User: The target is an AMP-binding protein from Nocardia, possibly a single domain: ARVNRLARTLIARGVGPEDRVALALRRGVDLVVAMYAVARAGGAYVPVDPDQAAERTDYILRTAAPVLVLTDRATGFTSDIAPVLAVDGAEVAVTPPAPVTDADRL

The starting binder is this nanobody: DVQLVESGGGLVNPGGSLRLSCAASGRTSGIYLTGWFRQAPGKEREFVVAITSDGSTYDAVSLEGRFTISRDNAKNTVYLQINSLRPEDTAVYYCASLVRTGSSGGGVYPLELYWGQGTLVTVSS

This is the structural model for those sequences.
């Protein structure tokens, strides 16, 4: 359910093929869930180490120009450069868990 | 392309154990992550466990460590060991692999998702 809800959230925010989603997550289940969800939505990911200095993470985000940055509440990554969404936050939790179909990705 | 074929499903008694296999073929060198999902009748497909190419494993907390993932690189096969089976574990089990198709610029990694056809596990009461 977590993967499907996150994928539906990404699609609702307009994520699709050719879009970049930054993953500002530490290694763990949330990172795995995010990778599957981005893949189901059809996007590409950009890894961002959330523990690097803000100057470095800002440079990566400006350069990659992702449409969205994924984090979780434990990591708490923030940015003024792109919208940030917590994978375990309320928006994802309330998204209907309907499965993403192949047509949604094409 | 990557093709995934699950096997090892069947009918088992509660408390029993079962090992599922996910055999990968095709362009398997690009596989970054392989995991198992399951779908019980009338339920959504849910994440169970995954293993990365570096051998790190990640499991859903609600499964209480009863599910163990492992990999045999020589056979391009990922295994799911299910112990202490319960009737609520009855589901079709799917393996799913993520392939990184690397990008030479900007550190951007497109992802491709491949699913197997599924193997049914039934835990009788």
């Amino acid at each position: 359910a977590r993967v499907n809800r996150l994928a539906r959230t990404l699609i609702a925010r307009g994520v699709g093929p050719e879009d970049r989603v930054a993953l500002a997550l530490r290694r763990g289940v949330d990172l795995v869930v995010a990778m599957y969800a981005v893949a189901r939505a059809g996007g590409a990911y950009v890894p961002v180490d959330p523990d690097q200095a803000a100057e470095r993470t800002d440079y990566i985000l400006r350069t990659a120009a992702p449409v969205l940055v994924l984090t979780d509440r434990a990591t708490g990554f923030t940015s003024d450069i792109a919208p940030v969404l917590a994978v375990d936050g309320a928006e994802v939790a309330v998204t209907p868990p309907a499965p993403v179909t192949d047509a949604d990705r094409l | 392309d990557v093709q995934l074929v699950e096997s090892g499903g069947g009918l088992v008694n509660p408390g029993g154990s079962l090992r599922l296999s996910c055999a990968a073929s095709g362009r398997t060198s690009g596989i970054y992550l392989t995991g198992w999902f399951r779908q019980a009748p009338g339920k959504e497909r849910e994440f169970v466990v995954a293993i990365t190419s570096d051998g790190s494993t990640y499991d859903a907390v609600s499964l209480e460590g009863r599910f163990t993932i492992s990999r045999d690189n020589a056979k391009n096969t990922v295994y799911l060991q299910i112990n202490s089976l319960r009737p609520e574990d009855t589901a079709v089990y799917y393996c799913a692999s993520l392939v990184r198709t690397g990008s030479s610029g900007g550190g951007v990694y497109p992802l491709e998702l491949y699913w197997g056809q599924g193997t049914l596990v039934t835990v009788s009461s």

How does it sit?

Model: All structures and outcomes here are computed predictions of the interface, not measurements. Numbering runs sequentially along each chain, without an antibody scheme. The binder's CDR1, CDR3 and framework cover a target helix bearing Val32, Met35 and Tyr36. CDR3 also pairs with the target's strand at Tyr45, while CDR2 meets target Arg27.

User: Does Y32H leave binding better or worse?

Model: Better, by prediction. In CDR1, Tyr32 rests against target Met35, whereas histidine hydrogen-bonds to target Tyr45, replacing binder Arg100 as its partner. The smaller polar ring may suit that spot, although some CDR3 packing is lost. This becomes the baseline, the design to beat.

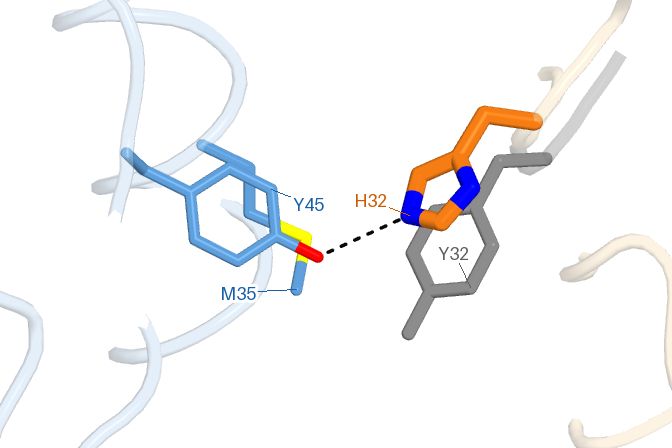
Y32H is shown near target Met35 and Tyr45, with the old side chain gray, the new one orange and target residues blue. Only one of the repeated predictions is pictured each time, with dashes for its possible hydrogen bonds; the description keeps to bonds found in a majority of the models.

User: Do G107F and Y109I together loosen the hold?

Model: No, the predicted hold becomes firmer. In CDR3, Gly107 only grazes the target, but phenylalanine lies against target Arg56, Tyr59, Ile60 and Thr63. Ile109 keeps the tyrosine's backbone bond to target Tyr45 and its packing against Tyr45 and Pro47. Added nonpolar burial plausibly helps, though neither substitution is isolated. Both join the baseline.

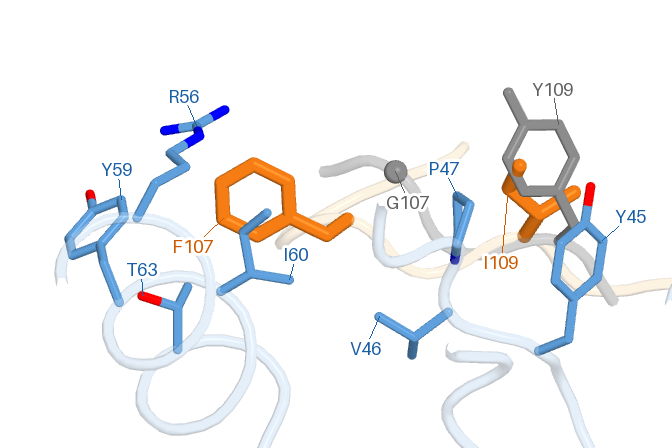
G107F and Y109I appear beside target Tyr45, Pro47, Tyr59 and Ile60.

User: True or false: Y58F changes binding very little.

Model: True, as modelled. This CDR2 ring loses its hydrogen bond to target Arg27 but touches Arg27, Gly28 and Val32, so the hydroxyl seems dispensable. The baseline keeps tyrosine.

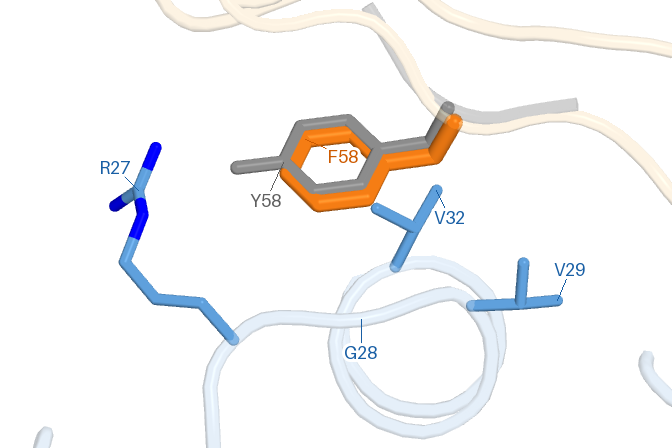
Y58F is shown with target Arg27, Gly28 and Val32.

User: Is binding preserved, improved or reduced following G35K?

Model: Greatly reduced, in the prediction. CDR1's Gly35 hydrogen-bonds through its backbone to target Tyr36. With lysine, no reliable complex emerges, perhaps because such a close approach leaves no room for a side chain.

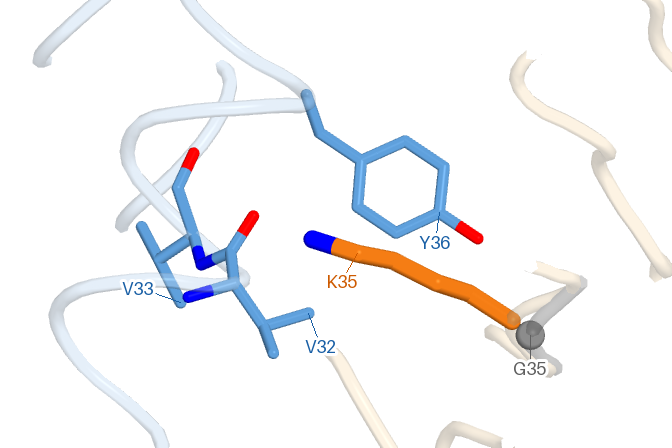
G35K is laid onto the earlier pose, near target Val32 and Tyr36.

User: Assess whether D54G damages binding.

Model: It doesn't; computed binding is about level. CDR2's Asp54 forms a salt bridge with target Arg27, and glycine makes no lasting contact, so that bridge apparently adds little. The baseline stands.

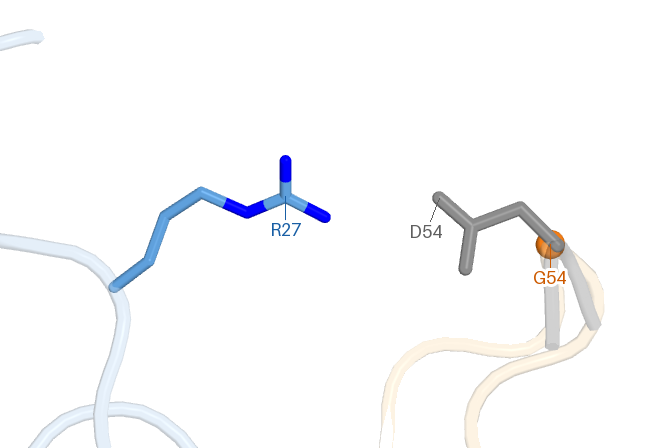
D54G appears with target Arg27.

User: Is binding better or worse with I109G?

Model: Far worse, by prediction. The backbone bond to target Tyr45 and packing against Tyr45 and Pro47 vanish, leaving glycine brushing target Ala44. Binder Phe107 also slips from target Tyr59 and Ile60 toward Arg20 and Val46, suggesting that Ile109 steadies the loop.

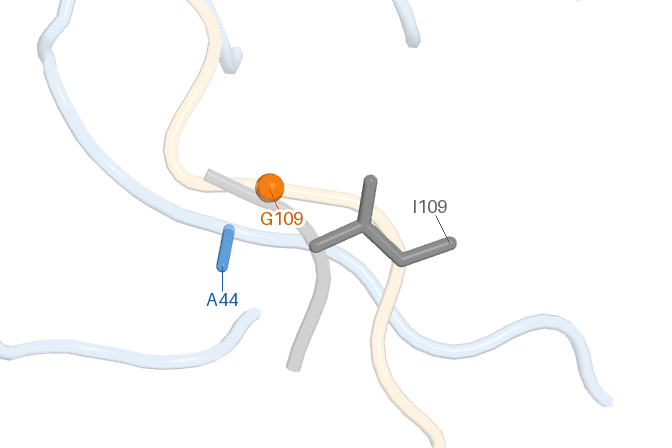
I109G is shown by target Ala44, with the old binder laid onto the new pose.

User: Do L98F and F107Y weaken the hold?

Model: Yes, the expected hold drops sharply, and no trustworthy arrangement is found. In the baseline's CDR3, Leu98 nestles against target Met35 and Tyr36, and Phe107 against the helix carrying Ile60. Extra bulk or a buried hydroxyl could be responsible; this round cannot separate them.

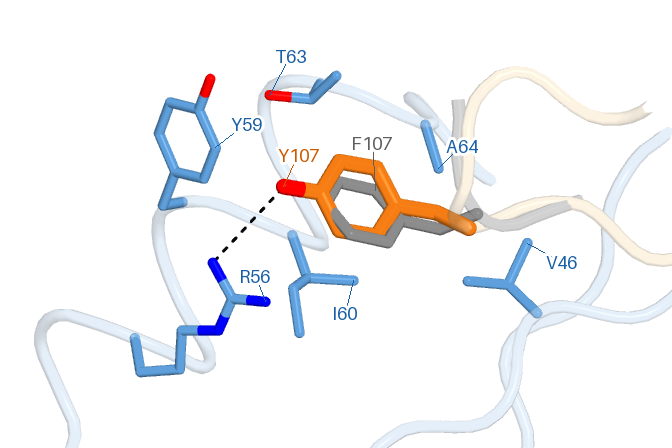
F107Y appears among target Arg56, Tyr59, Ile60 and Thr63.

User: True or false: I109S makes little difference.

Model: False; predicted binding deteriorates badly, with no dependable pose. Like glycine, serine probably offers too little nonpolar surface to cover target Tyr45 and Pro47, as isoleucine and tyrosine do.

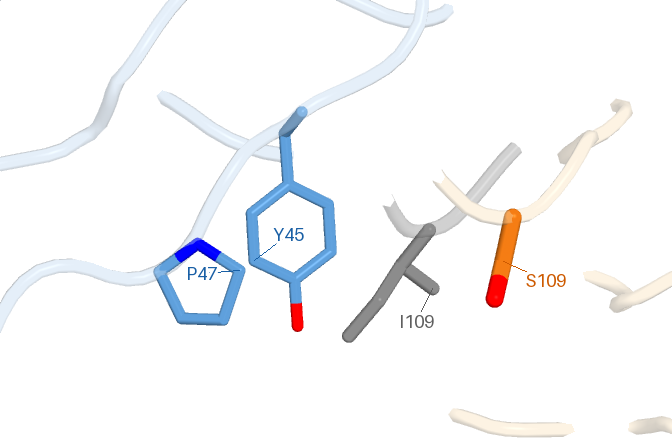
I109S is laid onto the earlier pose, beside target Tyr45 and Pro47.

User: Do G35R and Y58P preserve, improve or reduce binding?

Model: They reduce modelled binding severely, leaving the binder's placement uncertain. Arginine may crowd target Tyr36, while proline removes the ring covering target Gly28 and Val32 and could distort the backbone. Either might suffice.

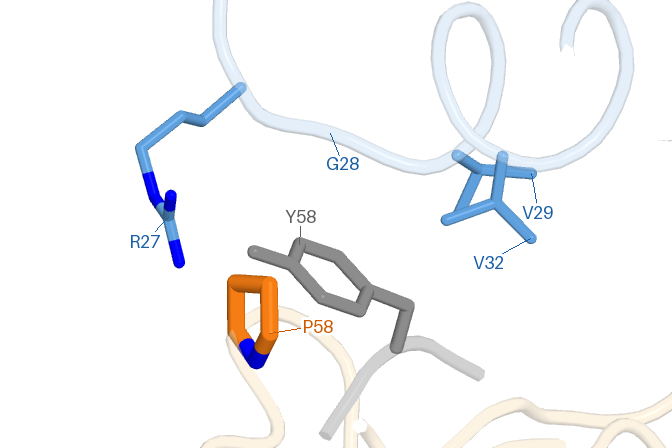
Y58P is laid onto the earlier pose, near target Arg27, Gly28 and Val32.

User: Assess whether A50Y with D59F damages binding.

Model: It does; computed binding suffers heavily. Both lie in CDR2. Tyr50 presses against target Val32, which alanine only skims, while binder Tyr58 loses that contact. Position 59 hardly reaches target Val29 before or after. The rings at 50 and 58 may compete, but the contacts don't fully explain so large a drop.

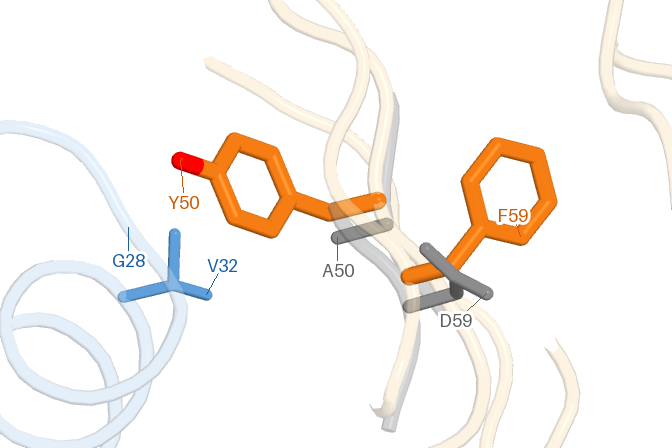
A50Y and D59F are shown with target Gly28 and Val32.

User: Does L98W leave binding better or worse?

Model: Much worse, as predicted, and no convincing complex forms. The space leucine fills against target Met35 and Tyr36 seems too tight for tryptophan, which would also fit the earlier round containing L98F.

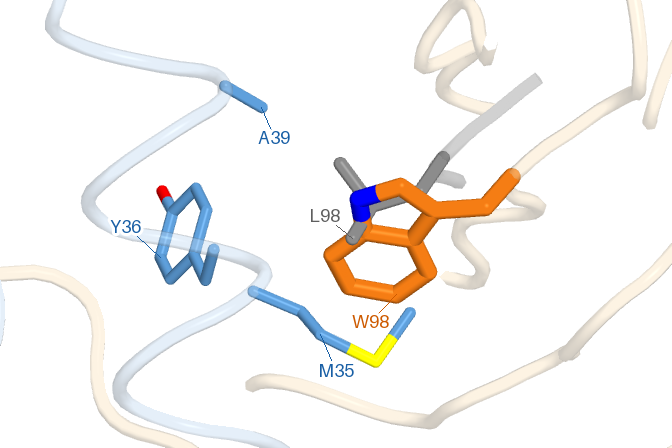
L98W appears by target Met35, Tyr36 and Ala39.

User: Do H32Y and Y58D reduce the hold?

Model: Yes, the modelled hold is far weaker. The binder sits differently, giving up His32's bond to target Tyr45 and Tyr58's contacts around target Arg27. Tyr32 now touches target Ala12, and Asp58 pairs with target Arg5 beside Pro96 and Pro97. Since the starting design accommodates Tyr32, losing the ring at 58 is the likelier cause.

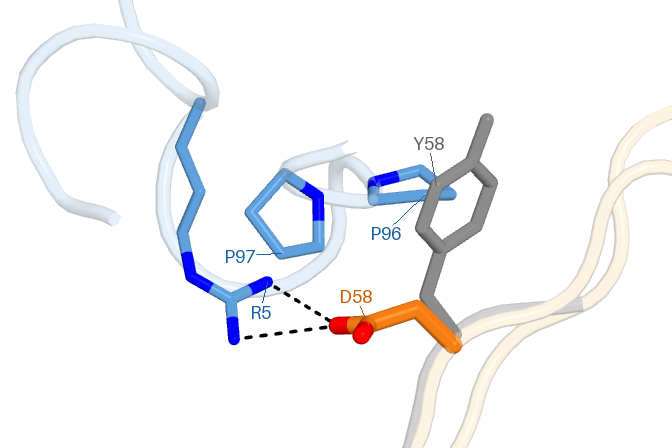
Y58D is shown near target Arg5, Pro96 and Pro97, with the old binder laid onto the new pose.

User: True or false: G35D hardly affects binding.

Model: False; predicted binding falls steeply. Aspartate touches and hydrogen-bonds to target Tyr36, but binder Arg45 loses its backbone bond to target Ala1, and binder Leu113 leaves target Arg40. Even a short side chain may wedge the surfaces apart.

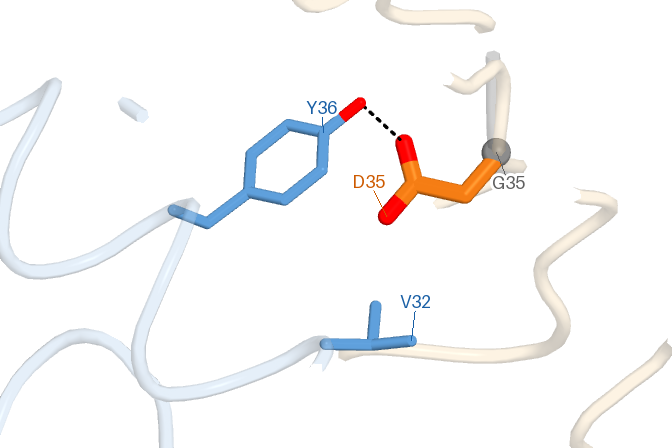
G35D appears beside target Val32 and Tyr36.

User: Is binding preserved, improved or reduced after F107G and I109G?

Model: Strongly reduced, by computation. Both glycines merely skim the target, abandoning its Ile60 helix and the packing against Tyr45 and Pro47. Binder Val108 takes over the backbone bond to target Tyr45, suggesting that strand pairing cannot replace nonpolar side chains. I109G alone already brings a large predicted loss, so F107G's share is unclear.

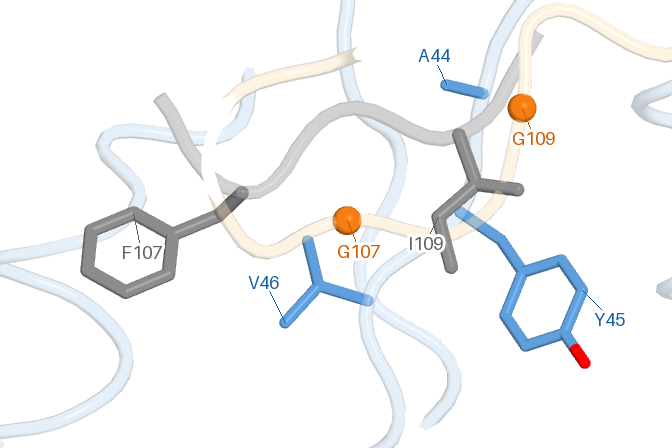
F107G and I109G are shown by target Ala44, Tyr45 and Val46, with the old binder laid onto the new pose.

User: Assess whether G35H with D54G harms binding.

Model: It does; expected binding suffers. Histidine leans on target Tyr36 and bonds to target Val32's backbone, but binder Leu33 shifts off Tyr36, and framework contacts with target Ala1 and Val3 disappear. The Asp54 salt bridge goes too, but D54G alone is about neutral, which implicates histidine.

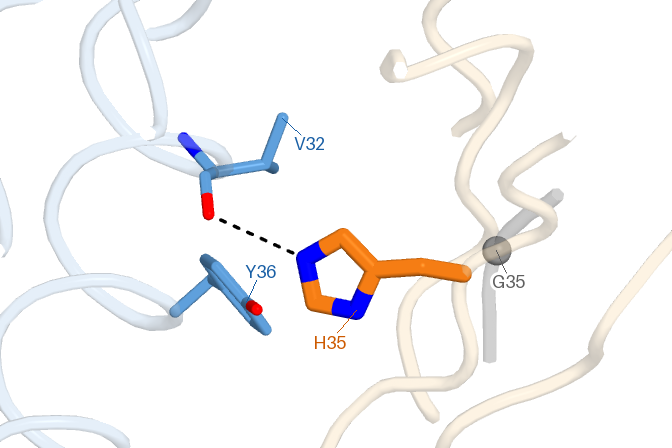
G35H appears with target Val32 and Tyr36.

User: Is binding better or worse with G30N and S56R?

Model: Better, in the prediction. Position 30 in CDR1 makes no persistent contact either way. In CDR2, Ser56's hydrogen bond to target Arg27 gives way to an arginine lying against it, despite their like charges, and binder Asp54 and Tyr58 lose their bonds to Arg27. Arginines can stack, but these contacts don't clearly explain the gain or assign it to either substitution. Both enter the baseline.

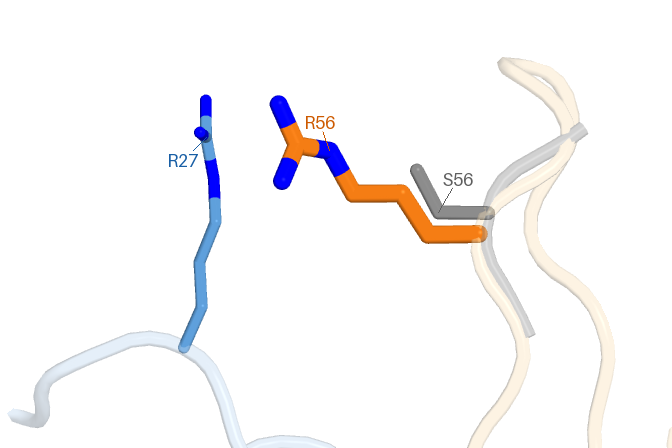
S56R is shown beside target Arg27.

User: Do G35M and R100M loosen the hold?

Model: Yes, the predicted hold is reduced. CDR3's position 100 has no stable contact before or after. Binder Met35 and Trp115 touch target Tyr36, but the backbone bonds to it from binder positions 35 and 96 are lost, as is packing by binder Leu33 and Phe37. Crowding at 35 again seems likely, though it isn't isolated.

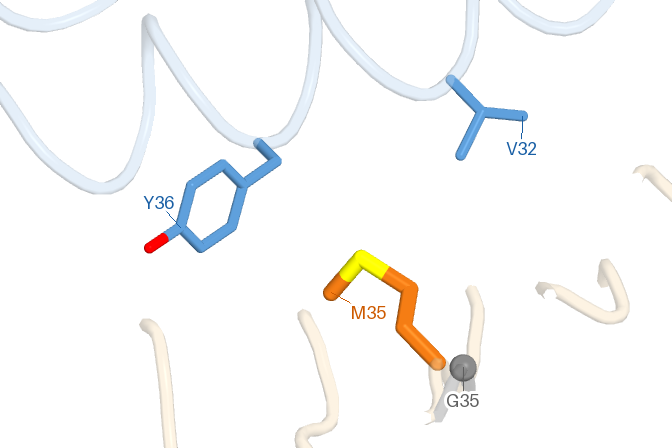
G35M appears near target Val32 and Tyr36.

User: Which design comes out best?

Model: The one carrying G30N, Y32H, S56R, G107F and Y109I, predicted to bind far better than the start, with a confidently modelled interface: DVQLVESGGGLVNPGGSLRLSCAASGRTSNIHLTGWFRQAPGKEREFVVAITSDGRTYDAVSLEGRFTISRDNAKNTVYLQINSLRPEDTAVYYCASLVRTGSSGGFVIPLELYWGQGTLVTVSS

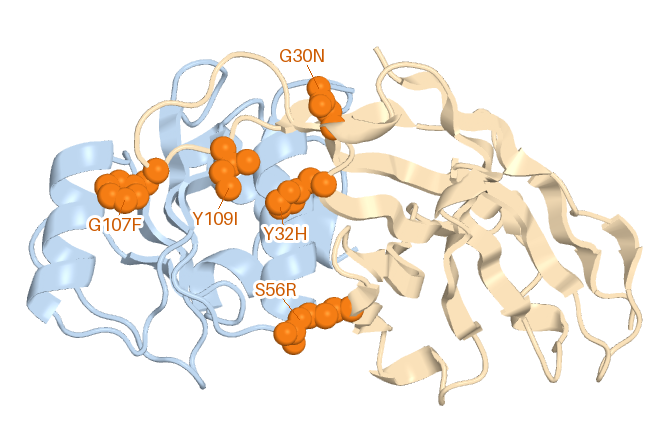
The whole final complex shows the target in pale blue, the binder in pale orange and the changed side chains as orange spheres.

User: What does this target want from a binder?

Model: The predictions favor a close fit around target Tyr36, with glycine at binder position 35, leucine at 98, and Leu33, Phe37, Phe47, Ala96 and Leu113 surrounding it. They favor histidine at 32 bonding to target Tyr45, a substantial hydrophobic residue at 109 covering Tyr45 and Pro47, and probably phenylalanine at 107 against target Tyr59, Ile60 and Thr63. Position 58 suits an aromatic ring over target Gly28 and Val32, while polar bonds to target Arg27 look optional.

They disfavor every side chain tried at 35, large rings at 98, and glycine or serine at 109. Less certainly, because the substitutions come paired, they discourage removing the ring at 58 or adding bulk at 50 and 59.